The target is a phospholipase/carboxylesterase/thioesterase domain-containing protein from Bacteria.

Target sequence: MTTKYKNTTWNNKKVIIGEPVFVNDKSANILIGFPGAESTAENMLVQSNRLKLDNTILIFPEGPVDANEGRWGWWKDGAEQPKSVEAFLDFTNQLIQAAYDHFKFSSSNRVSLWGFSQGGAASLVYALLGEQQIYKVASVCGFLPELPPVNSESASNTKILGIFGSNDEVVPSFLADYALEEMKTKGHLVESKETSQTHELNAENLNDVCIFFNS
Starting binder sequence: SFADLSPAQRAALRNLGSGDIRARRRRLEELTLLPFQFEIVIDEALEASEESGDPDEFTIREVVRRVRAILKSNGFSVEDGIRALAEVLAQ

Co-folded model of the target and the binder:
């Protein structure tokens, strides 16, 4: 299947849209691929190139935090992180609404998320605390940041694939495992897969992610 | 929850934002991107060769030129490039 890509702007932020040549608008899925920290929508597109997904529109946004040199992130580190995560949630609520408005989608169209590293963390955070029901999340080497102190009951029953590495020297495996256990505790349907990988996104990861989204 | 983490685990979570870890993460993520970039270069070159009928030697030279340009523009060594190519070819 051939996918056509175009650059656009939603809410004054760059977005890359990937549309398959044939898509059924009434049942099409939206897959948002969150780039990693200090990265670009183009980099996420490149990493997603192997994902051959059925009836799926791809969206590659850029985050609200300026990381210089045309790069962006999802939230700030340090003491400001919880407030910055709140801003990320609001940003992503607006992103999803913009996508629905653009494609004239309804509640019959489902939204799924995926990402690597901070993009994996972004996917998990939104499924945990976001306003919109998420169908599936795939997180590779993801984690949870320090969350804002809000008592909200978010949706449950999101299907989640979490892949992480026992040799990851950037995101220690116990933090990745903790993130996935937290999603499970909130009532999500979690498949956790620990591999021997380092902090990387590899071909086996993409094969697993592709099978997961097409299942 | 975050409250269930030990003090050491909480320190590890906060350490993810430290300057050293951020720099290492950024570099490792750039490195892990190389095989995907090279695969696109190779696929595009093969598709173009099929459409144009270019000689194999020309196609190979174009792939090598583009791979070298990516390495140079991103400050990667030849060794990094060879490892990334090996990963693509092992698929």
């Amino acid at each position: 299947m051939t996918t056509k890509y175009k650059n656009t702007t939603w809410n004054n932020k760059k977005v890359i849209i990937g549309e398959p040549v044939f898509v059924n608008d009434k049942s099409a899925n939206i897959l948002i691929g969150f780039p990693g920290a200090e990265s670009t929508a183009e980099n996420m597109l490149v990493q997603s190139n192997r994902l051959k997904l059925d009836n799926t529109i791809l969206i590659f946004p850029e985050g609200p935090v300026d990381a210089n040199e045309g790069r962006w992130g999802w939230w700030k580190d340090g003491a400001e992180q919880p407030k910055s995560v709140e801003a990320f949630l609001d940003f992503t609520n607006q992103l999803i609404q913009a996508a629905y408005d653009h494609f004239k989608f309804s509640s019959s169209n489902r939204v799924s998320l995926w990402g690597f590293s901070q993009g994996g963390a972004a996917s998990l955070v939104y499924a945990l605390l976001g306003e919109q029901q998420i169908y599936k999340v795939a997180s590779v080497c993801g984690f949870l940041p320090e969350l804002p102190p809000v008592n909200s009951e978010s949706a449950s029953n999101t299907k989640i694939l979490g892949i992480f590495g026992s040799n990851d020297e950037v995101v220690p495996s116990f933090l990745a495992d903790y993130a996935l256990e937290e999603m499970k505790t909130k009532g999500h349907l979690v498949e956790s897969k620990e591999t021997s990988q380092t902090h990387e996104l590899n071909a086996e990861n993409l094969n697993d992610v592709c099978i997961f989204f097409n299942s | 929850s975050f409250a269930d983490l030990s003090p050491a685990q909480r320190a590890a979570l906060r350490n993810l934002g430290s300057g050293d870890i951020r720099a290492r993460r950024r570099r490792l993520e750039e490195l892990t991107l190389l095989p995907f970039q090279f695969e696109i270069v190779i696929d595009e070159a093969l598709e173009a060769s099929e459409e144009s009928g270019d000689p194999d030697e020309f196609t190979i030279r174009e792939v090598v030129r583009r791979v070298r340009a990516i390495l140079k523009s991103n400050g990667f060594s030849v060794e990094d490039g060879i490892r990334a190519l090996a990963e693509v070819l092992a698929q």

Every structure and every change in binding described here is a computational model's prediction, not a laboratory observation.

Q: Trial 1 puts R22L, E39L and I40R into the starting design, all on the binder's helix 2. There, R22 forms salt bridges with the target's E38 and D77, E39 pairs with the target's R50, and I40 rests against V46 and N49. Does the R22L, E39L, I40R variant outperform the running best at predicted binding?

A: No, it is predicted to underperform by a wide margin, and the starting design stays the running best. The model finds no dependable placement for the variant, so there are no new contacts to read. A likely factor is charge: two leucines replace side chains that were paired with opposite charges on the target.

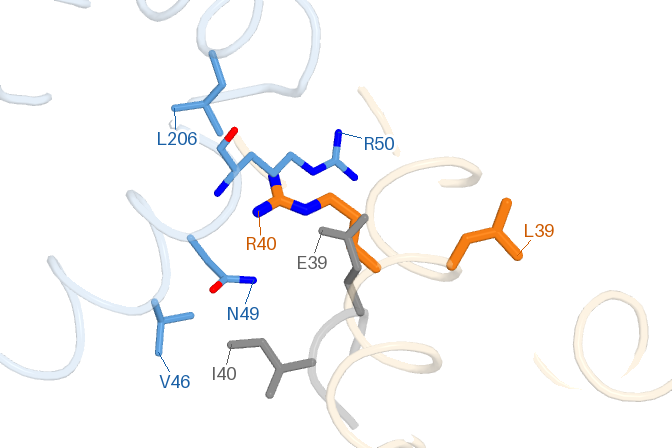
Mutations I40R and E39L, laid onto the earlier design's pose, near target residues V46, N49, R50 and L206, with the old side chains gray, the new ones orange and the target blue. These views use one predicted model apiece and draw its polar contacts as dashes; the discussion ignores those that don't recur across predictions.

Q: Trial 2 tries L13Q, R25A and R26K on the starting design. L13, on helix 1, sits against the target's P145 and L175. On helix 2, R25 lies along V170, while R26 bridges to E38 and E69 despite having the like-charged R71 close by. Is this variant worth synthesizing if my goal is tighter predicted binding?

A: No, it is predicted to bind much worse, so the running best is unchanged. This time the model does place the variant. Q13 bonds to the backbone of L144 and keeps L175 but loses P145; A25 still reaches V170; K26 keeps E38 but loses E69. The binder's S1 and E29 also drop hydrogen bonds. Polar glutamine probably suits the greasy P145 and L175 surface less well than leucine, though the three mutations can't be separated.

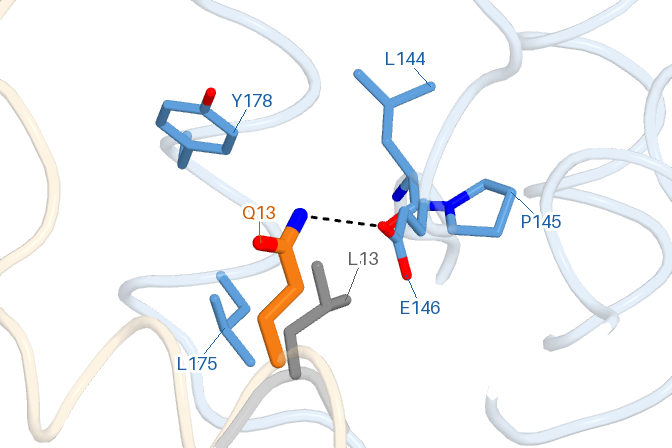
Mutation L13Q beside target residues L144, P145, E146, L175 and Y178.

Q: Trial 3 makes A12I, L13I and G17T in the starting design. A12 and L13 are on helix 1, touching the target's F174 and its P145 and L175, respectively. G17, in the loop that follows, has only a marginal contact with D77. Does A12I, L13I, G17T make this binder a weaker predicted binder of the target?

A: No, a stronger one, by prediction, and all three mutations carry forward in the new running best. I12 now meets L175 instead of F174, and I13 keeps its neighbors while its backbone bonds to Q81. T17 touches A37 and Q118 and bonds to D77 through both side chain and backbone. The backbones of R14, L16 and S18 gain hydrogen bonds too, to G78 and D77, while R22 gives up its bridge to D77. Threonine's hydroxyl, absent in glycine, plausibly helps beside the acidic D77, but the gain belongs to the trio.

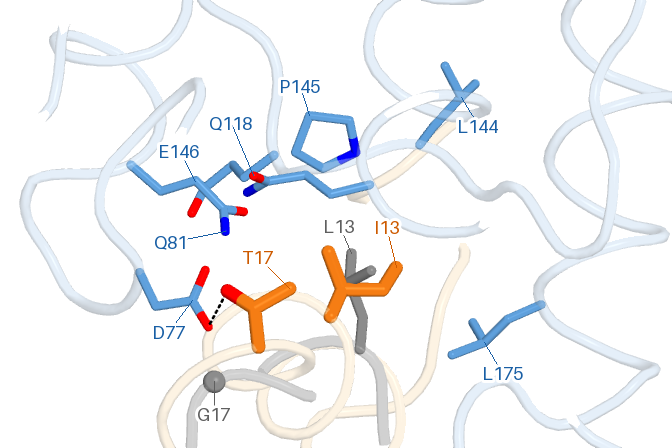
Mutations L13I and G17T near target residues D77, Q81, Q118, L144, P145, E146 and L175.

Q: Trial 4 adds T17L, Q37D and I40V to the running best. T17 holds the D77 hydrogen bonds and touches A37 and Q118. On helix 2, Q37 just grazes the target's V46, and I40 rests on V46 and N49. What does this set do to predicted affinity for the target?

A: It lowers it, and by a lot, according to the model, which has no trusted pose to offer. The running best stands. Leucine has no hydroxyl to bond with D77, which may be part of the cost; the trial can't say how much Q37D or I40V adds.

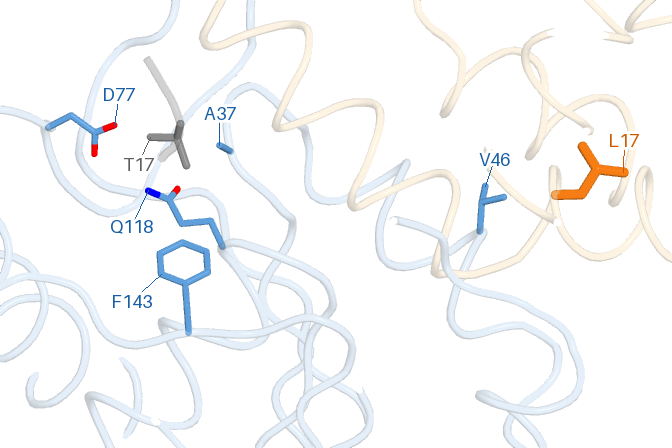
Mutation T17L, laid onto the earlier design's pose, near target residues A37, V46, D77, Q118 and F143.

Q: Trial 5 changes I13L, R14Q and R22I in the running best. I13 covers P145 and L175, with its backbone bonded to Q81. R14, also on helix 1, pairs with the target's E146 and shares a backbone hydrogen bond with G78. R22 pairs with E38. Does the I13L, R14Q, R22I variant outperform the running best at predicted binding?

A: No, the prediction is a large loss, and nothing is carried forward. The variant's position on the target is too uncertain to list contacts. Two positive charges that faced target glutamates are gone, which is a reasonable suspect.

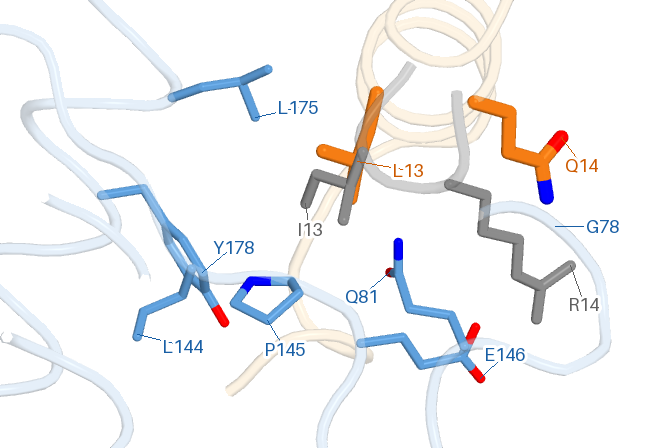
Mutations I13L and R14Q near target residues G78, Q81, L144, P145, E146, L175 and Y178.

Q: Trial 6 tests I21M, R26A and Q91N. I21 and R26 are on helix 2, the first against the target's V170, the second paired with E38 and close to R71. Q91, at the binder's far end, touches R50 and A203. Is this variant worth synthesizing if my goal is tighter predicted binding?

A: No, it is predicted to bind far worse, and the running best holds. Again no reliable pose emerges. Alanine can't replace arginine's charge opposite E38, which may matter here, though the other two changes aren't cleared.

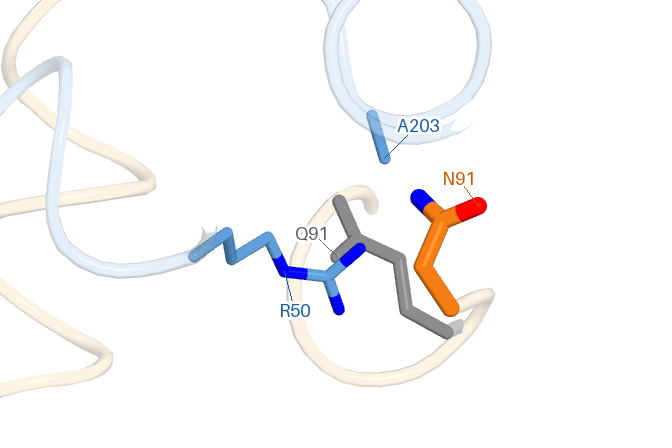
Mutation Q91N near target residues R50 and A203.

Q: Trial 7 brings S1D, L5N and L33E. In the loop that starts the binder, S1's backbone bonds to the target's Y178 and E182, and L5 leans on Y178. L33, on helix 2, fits against N43, V46 and Q47. Does S1D, L5N, L33E make this binder a weaker predicted binder of the target?

A: Yes, much weaker in the model's estimate, so the running best remains. The bound arrangement is lost from the prediction. Two greasy leucines become polar or charged, and the new D1 puts a negative charge near E182; either could contribute.

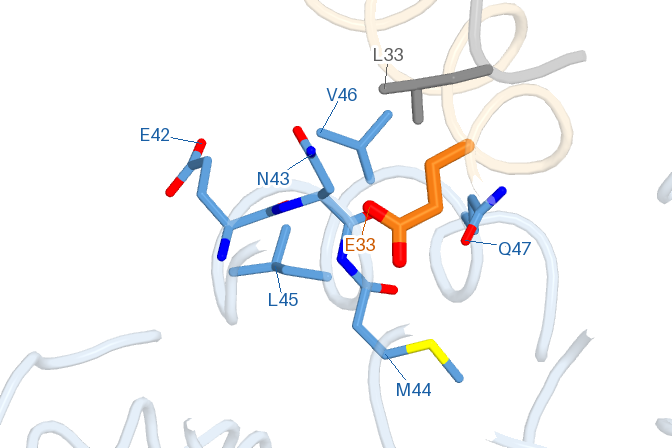
Mutation L33E, laid onto the earlier design's pose, near target residues E42, N43, M44, L45, V46 and Q47.

Q: Trial 8 combines I21L, R22K and R26H, all on helix 2. I21 touches V170, while R22 and R26 both pair with the target's E38. Tell me what this does to predicted affinity for the target.

A: Lowers it sharply, the model predicts, and the running best is kept. With no credible pose, the contacts don't explain why. Lysine keeps the positive charge at 22, so loss of charge there can't be the reason; histidine at 26 is usually mostly neutral and may pair less well with E38.

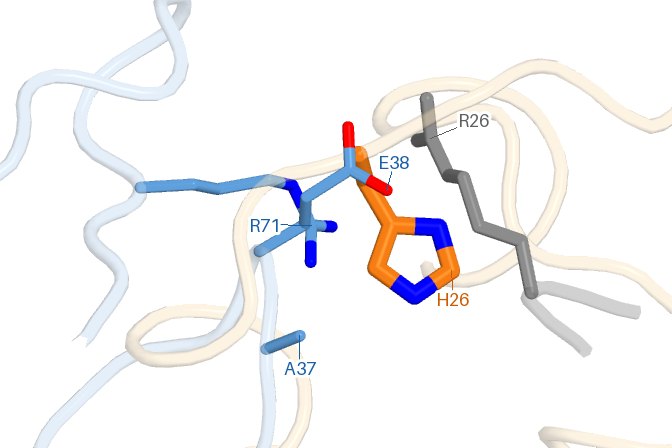
Mutation R26H, laid onto the earlier design's pose, near target residues A37, E38 and R71.

Q: Trial 9 makes I12L, R22Q and I40L. I12 touches the target's L175, R22 pairs with E38, and I40 sits on V46 and N49. Does the I12L, R22Q, I40L variant outperform the running best at predicted binding?

A: No, it is expected to underperform badly, and the running best doesn't move. The model can't settle where the variant sits. Both leucines keep the size and greasiness of isoleucine, so the charge lost opposite E38 is the more obvious suspect, but it isn't isolated.

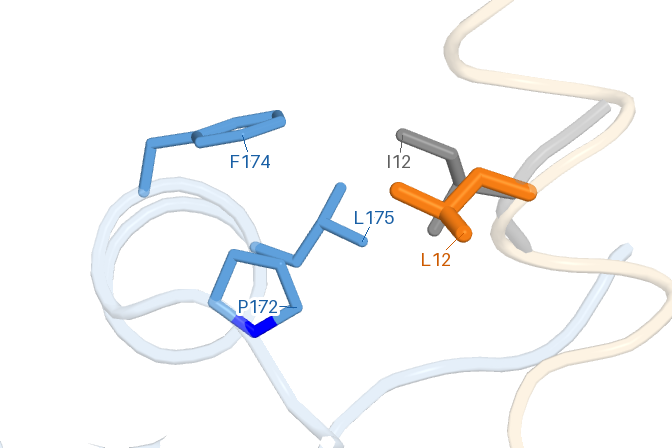
Mutation I12L near target residues P172, F174 and L175.

Q: Trial 10 tries I12V, R26H and E39H. I12 meets L175, R26 pairs with E38, and E39 pairs with the target's R50. Is this variant worth synthesizing if my goal is tighter predicted binding?

A: No, it is predicted to bind much worse, leaving the running best in place. No pose can be trusted. E39H removes a negative charge that faced the positive R50, a plausible part of the loss.

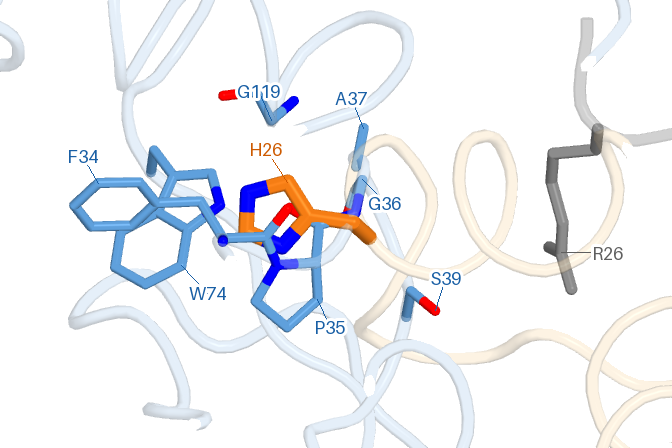
Mutation R26H, laid onto the earlier design's pose, near target residues F34, P35, G36, A37, S39, W74 and G119.

Q: Trial 11 introduces S1G, L16F and T32D. S1 uses its backbone to bond Y178 and E182. L16, in the loop after helix 1, touches F143 and bonds to D77 through its backbone. T32, on helix 2, lies against F116 and E200 and bonds to the backbone of L201. Does S1G, L16F, T32D make this binder a weaker predicted binder of the target?

A: Yes, far weaker by prediction, and none of the three is kept. The interface can't be modelled with confidence. T32D places a negative charge next to the target's E200, which probably hurts; the trial leaves open what S1G and L16F do on their own.

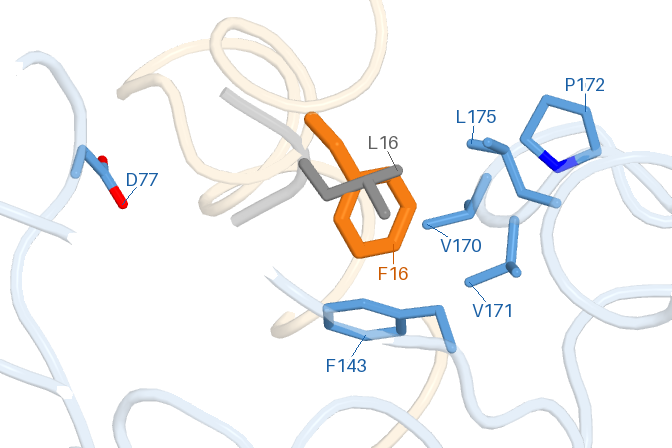
Mutation L16F near target residues D77, F143, V170, V171, P172 and L175.

Q: Trial 12 swaps in F2L, Q9E and T17F. F2 touches E146 and bonds to Y178 through its backbone, Q9 on helix 1 rests on F174, and T17 bonds to D77 and touches A37 and Q118. What does this set do to predicted affinity for the target?

A: It lowers it greatly, by the model's reckoning, and the running best survives. The contacts dissolve into uncertainty. Like leucine in trial 4, phenylalanine at 17 lacks the hydroxyl that bonds to D77, and that may count against it.

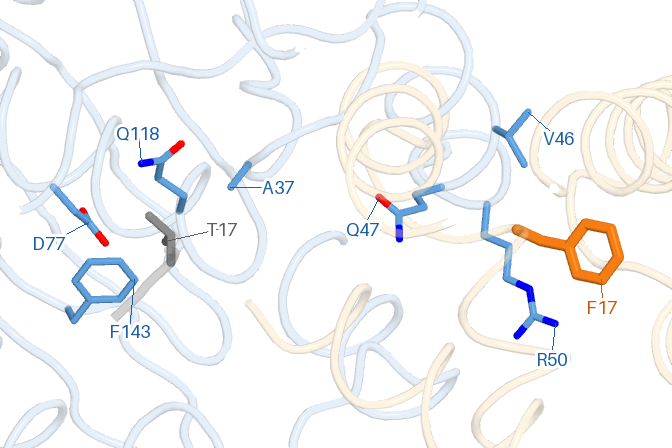
Mutation T17F, laid onto the earlier design's pose, near target residues A37, V46, Q47, R50, D77, Q118 and F143.

Q: Trial 13 reshapes three greasy positions with I12A, L33Y and F36V. I12 touches L175, L33 covers N43, V46 and Q47, and F36, on helix 2, reaches V46, Q47, L201 and L206. Does the I12A, L33Y, F36V variant outperform the running best at predicted binding?

A: No, it is predicted to fall far short, so the running best is untouched. No firm pose comes back. Alanine and valine are smaller than what they replace and probably cover less of the target's greasy surface.

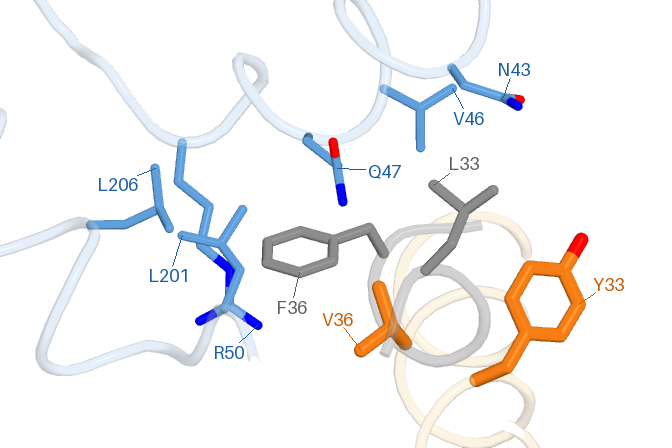
Mutations F36V and L33Y, laid onto the earlier design's pose, near target residues N43, V46, Q47, R50, L201 and L206.

Q: Trial 14 rewrites three helix 2 arginines: R22K, R24Q and R26M. R22 and R26 pair with the target's E38, and R24 pairs with E169. Is this variant worth synthesizing if my goal is tighter predicted binding?

A: No, it is predicted to bind much worse, and the arginines stay in the running best. The model gives no convincing placement. Q24 and M26 carry no charge to answer the target's glutamates, a likely weakness, while K22 at least keeps its own.

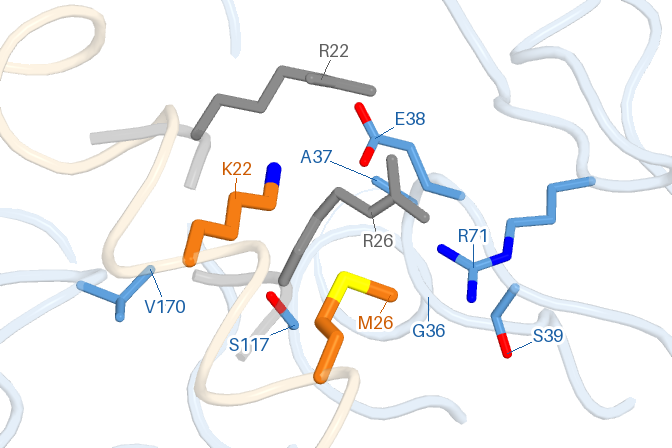
Mutations R26M and R22K near target residues G36, A37, E38, S39, R71, S117 and V170.

Q: Trial 15 offers L16F, S18T and Q37K. L16 touches F143, with its backbone bonded to D77. S18, close by, bonds to D77 through side chain and backbone. Q37 grazes V46. Does L16F, S18T, Q37K make this binder a weaker predicted binder of the target?

A: No, a stronger one, the model predicts, and all three join the earlier gains in a new running best. F16 keeps F143 and the D77 bond and adds A37, Q118, V170 and V171, taking over the first two from T17. T18 repeats S18's contacts, and K37 only grazes N43 and V46. Nearby, L5 gains L175 and I12 gains P172. The larger, aromatic F16 probably helps by covering more greasy surface, but its partners share the result.

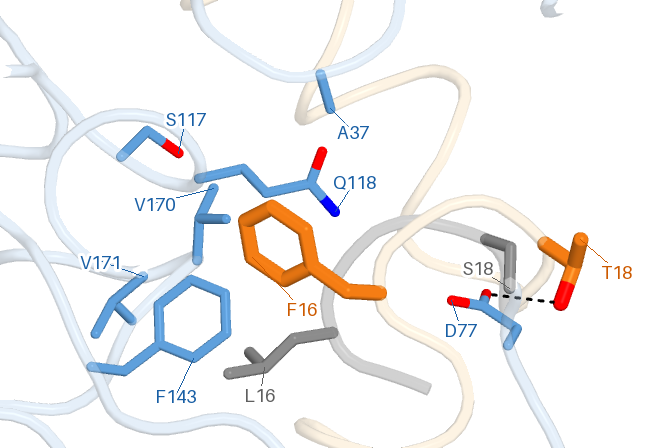
Mutations L16F and S18T near target residues A37, D77, S117, Q118, F143, V170 and V171.

Q: Trial 16 makes three substitutions on helix 2: R24K, E39D and I40V. R24 pairs with E169, E39 with R50, and I40 sits on V46 and N49. Tell me what this does to predicted affinity for the target.

A: Leaves it about unchanged, by prediction, so the running best is retained. K24 and D39 keep their salt bridges but lose some packing, and V40 keeps both neighbors. Conserved charge and greasiness probably explain the tie.

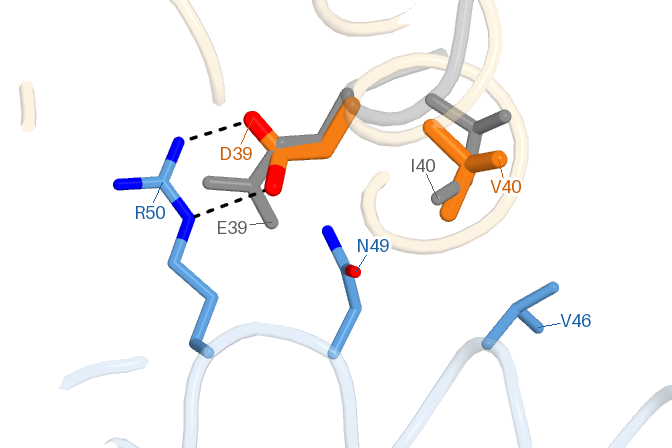
Mutations I40V and E39D near target residues V46, N49 and R50.

Q: Trial 17 tries S1G, F36H and D43I. S1's backbone bonds to Y178 and E182, F36 covers V46, Q47, R50, L201 and L206, and D43, further along helix 2, just brushes N49. Does the S1G, F36H, D43I variant outperform the running best at predicted binding?

A: No, it is predicted to do far worse, and it is set aside without a dependable pose. Histidine is more polar than phenylalanine and probably suits L201 and L206 less.

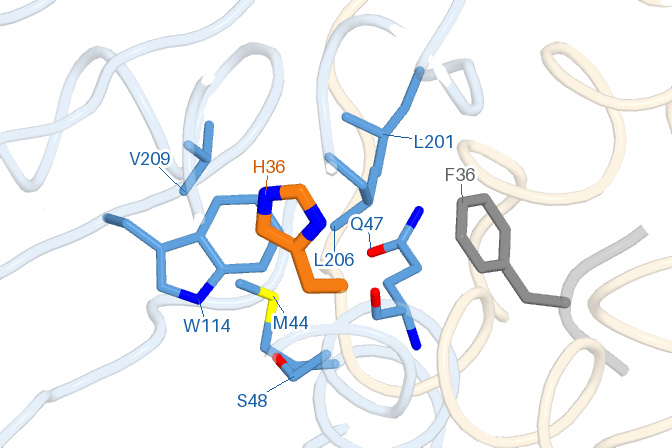
Mutation F36H, laid onto the earlier design's pose, near target residues M44, Q47, S48, W114, L201, L206 and V209.

The overall best is therefore the design from trial 15, carrying A12I, L13I, G17T, L16F, S18T and Q37K. It is predicted to bind far better than the start.

Final binder sequence: SFADLSPAQRAIIRNFTTGDIRARRRRLEELTLLPFKFEIVIDEALEASEESGDPDEFTIREVVRRVRAILKSNGFSVEDGIRALAEVLAQ

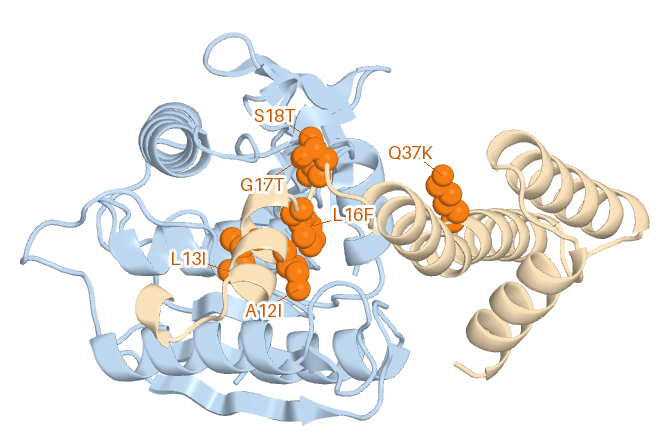
The whole final complex, with the target pale blue, the binder pale orange and the side chains that differ from the start shown as orange spheres.

What does this target want from a binder? The predictions favor greasy side chains at 12 and 13 against P145, P172 and L175, and a large aromatic at 16 among F143, V170 and V171, although L16F also sits in the losing set of trial 11. They favor a small hydroxyl residue at 17 beside D77; leucine and phenylalanine there appear only in losing sets. On helix 2, leucine at 33 and phenylalanine at 36 are the safer choices, while 40 seems to tolerate valine.

Charge should mirror the target: positive at 14, 22, 24 and 26, facing its glutamates, and negative at 39, facing R50. Lysine at 24 and aspartate at 39 are tolerated together. At 22 and 26, every replacement tried, lysine included, sits in a losing set, so arginine is the cautious choice, though no trial tests either alone. Best avoided are polar residues on the greasy patches, uncharged ones opposite the glutamates, and new negative charge near E182 or E200. All these results come from triple mutations, so these are leanings to test, not rules.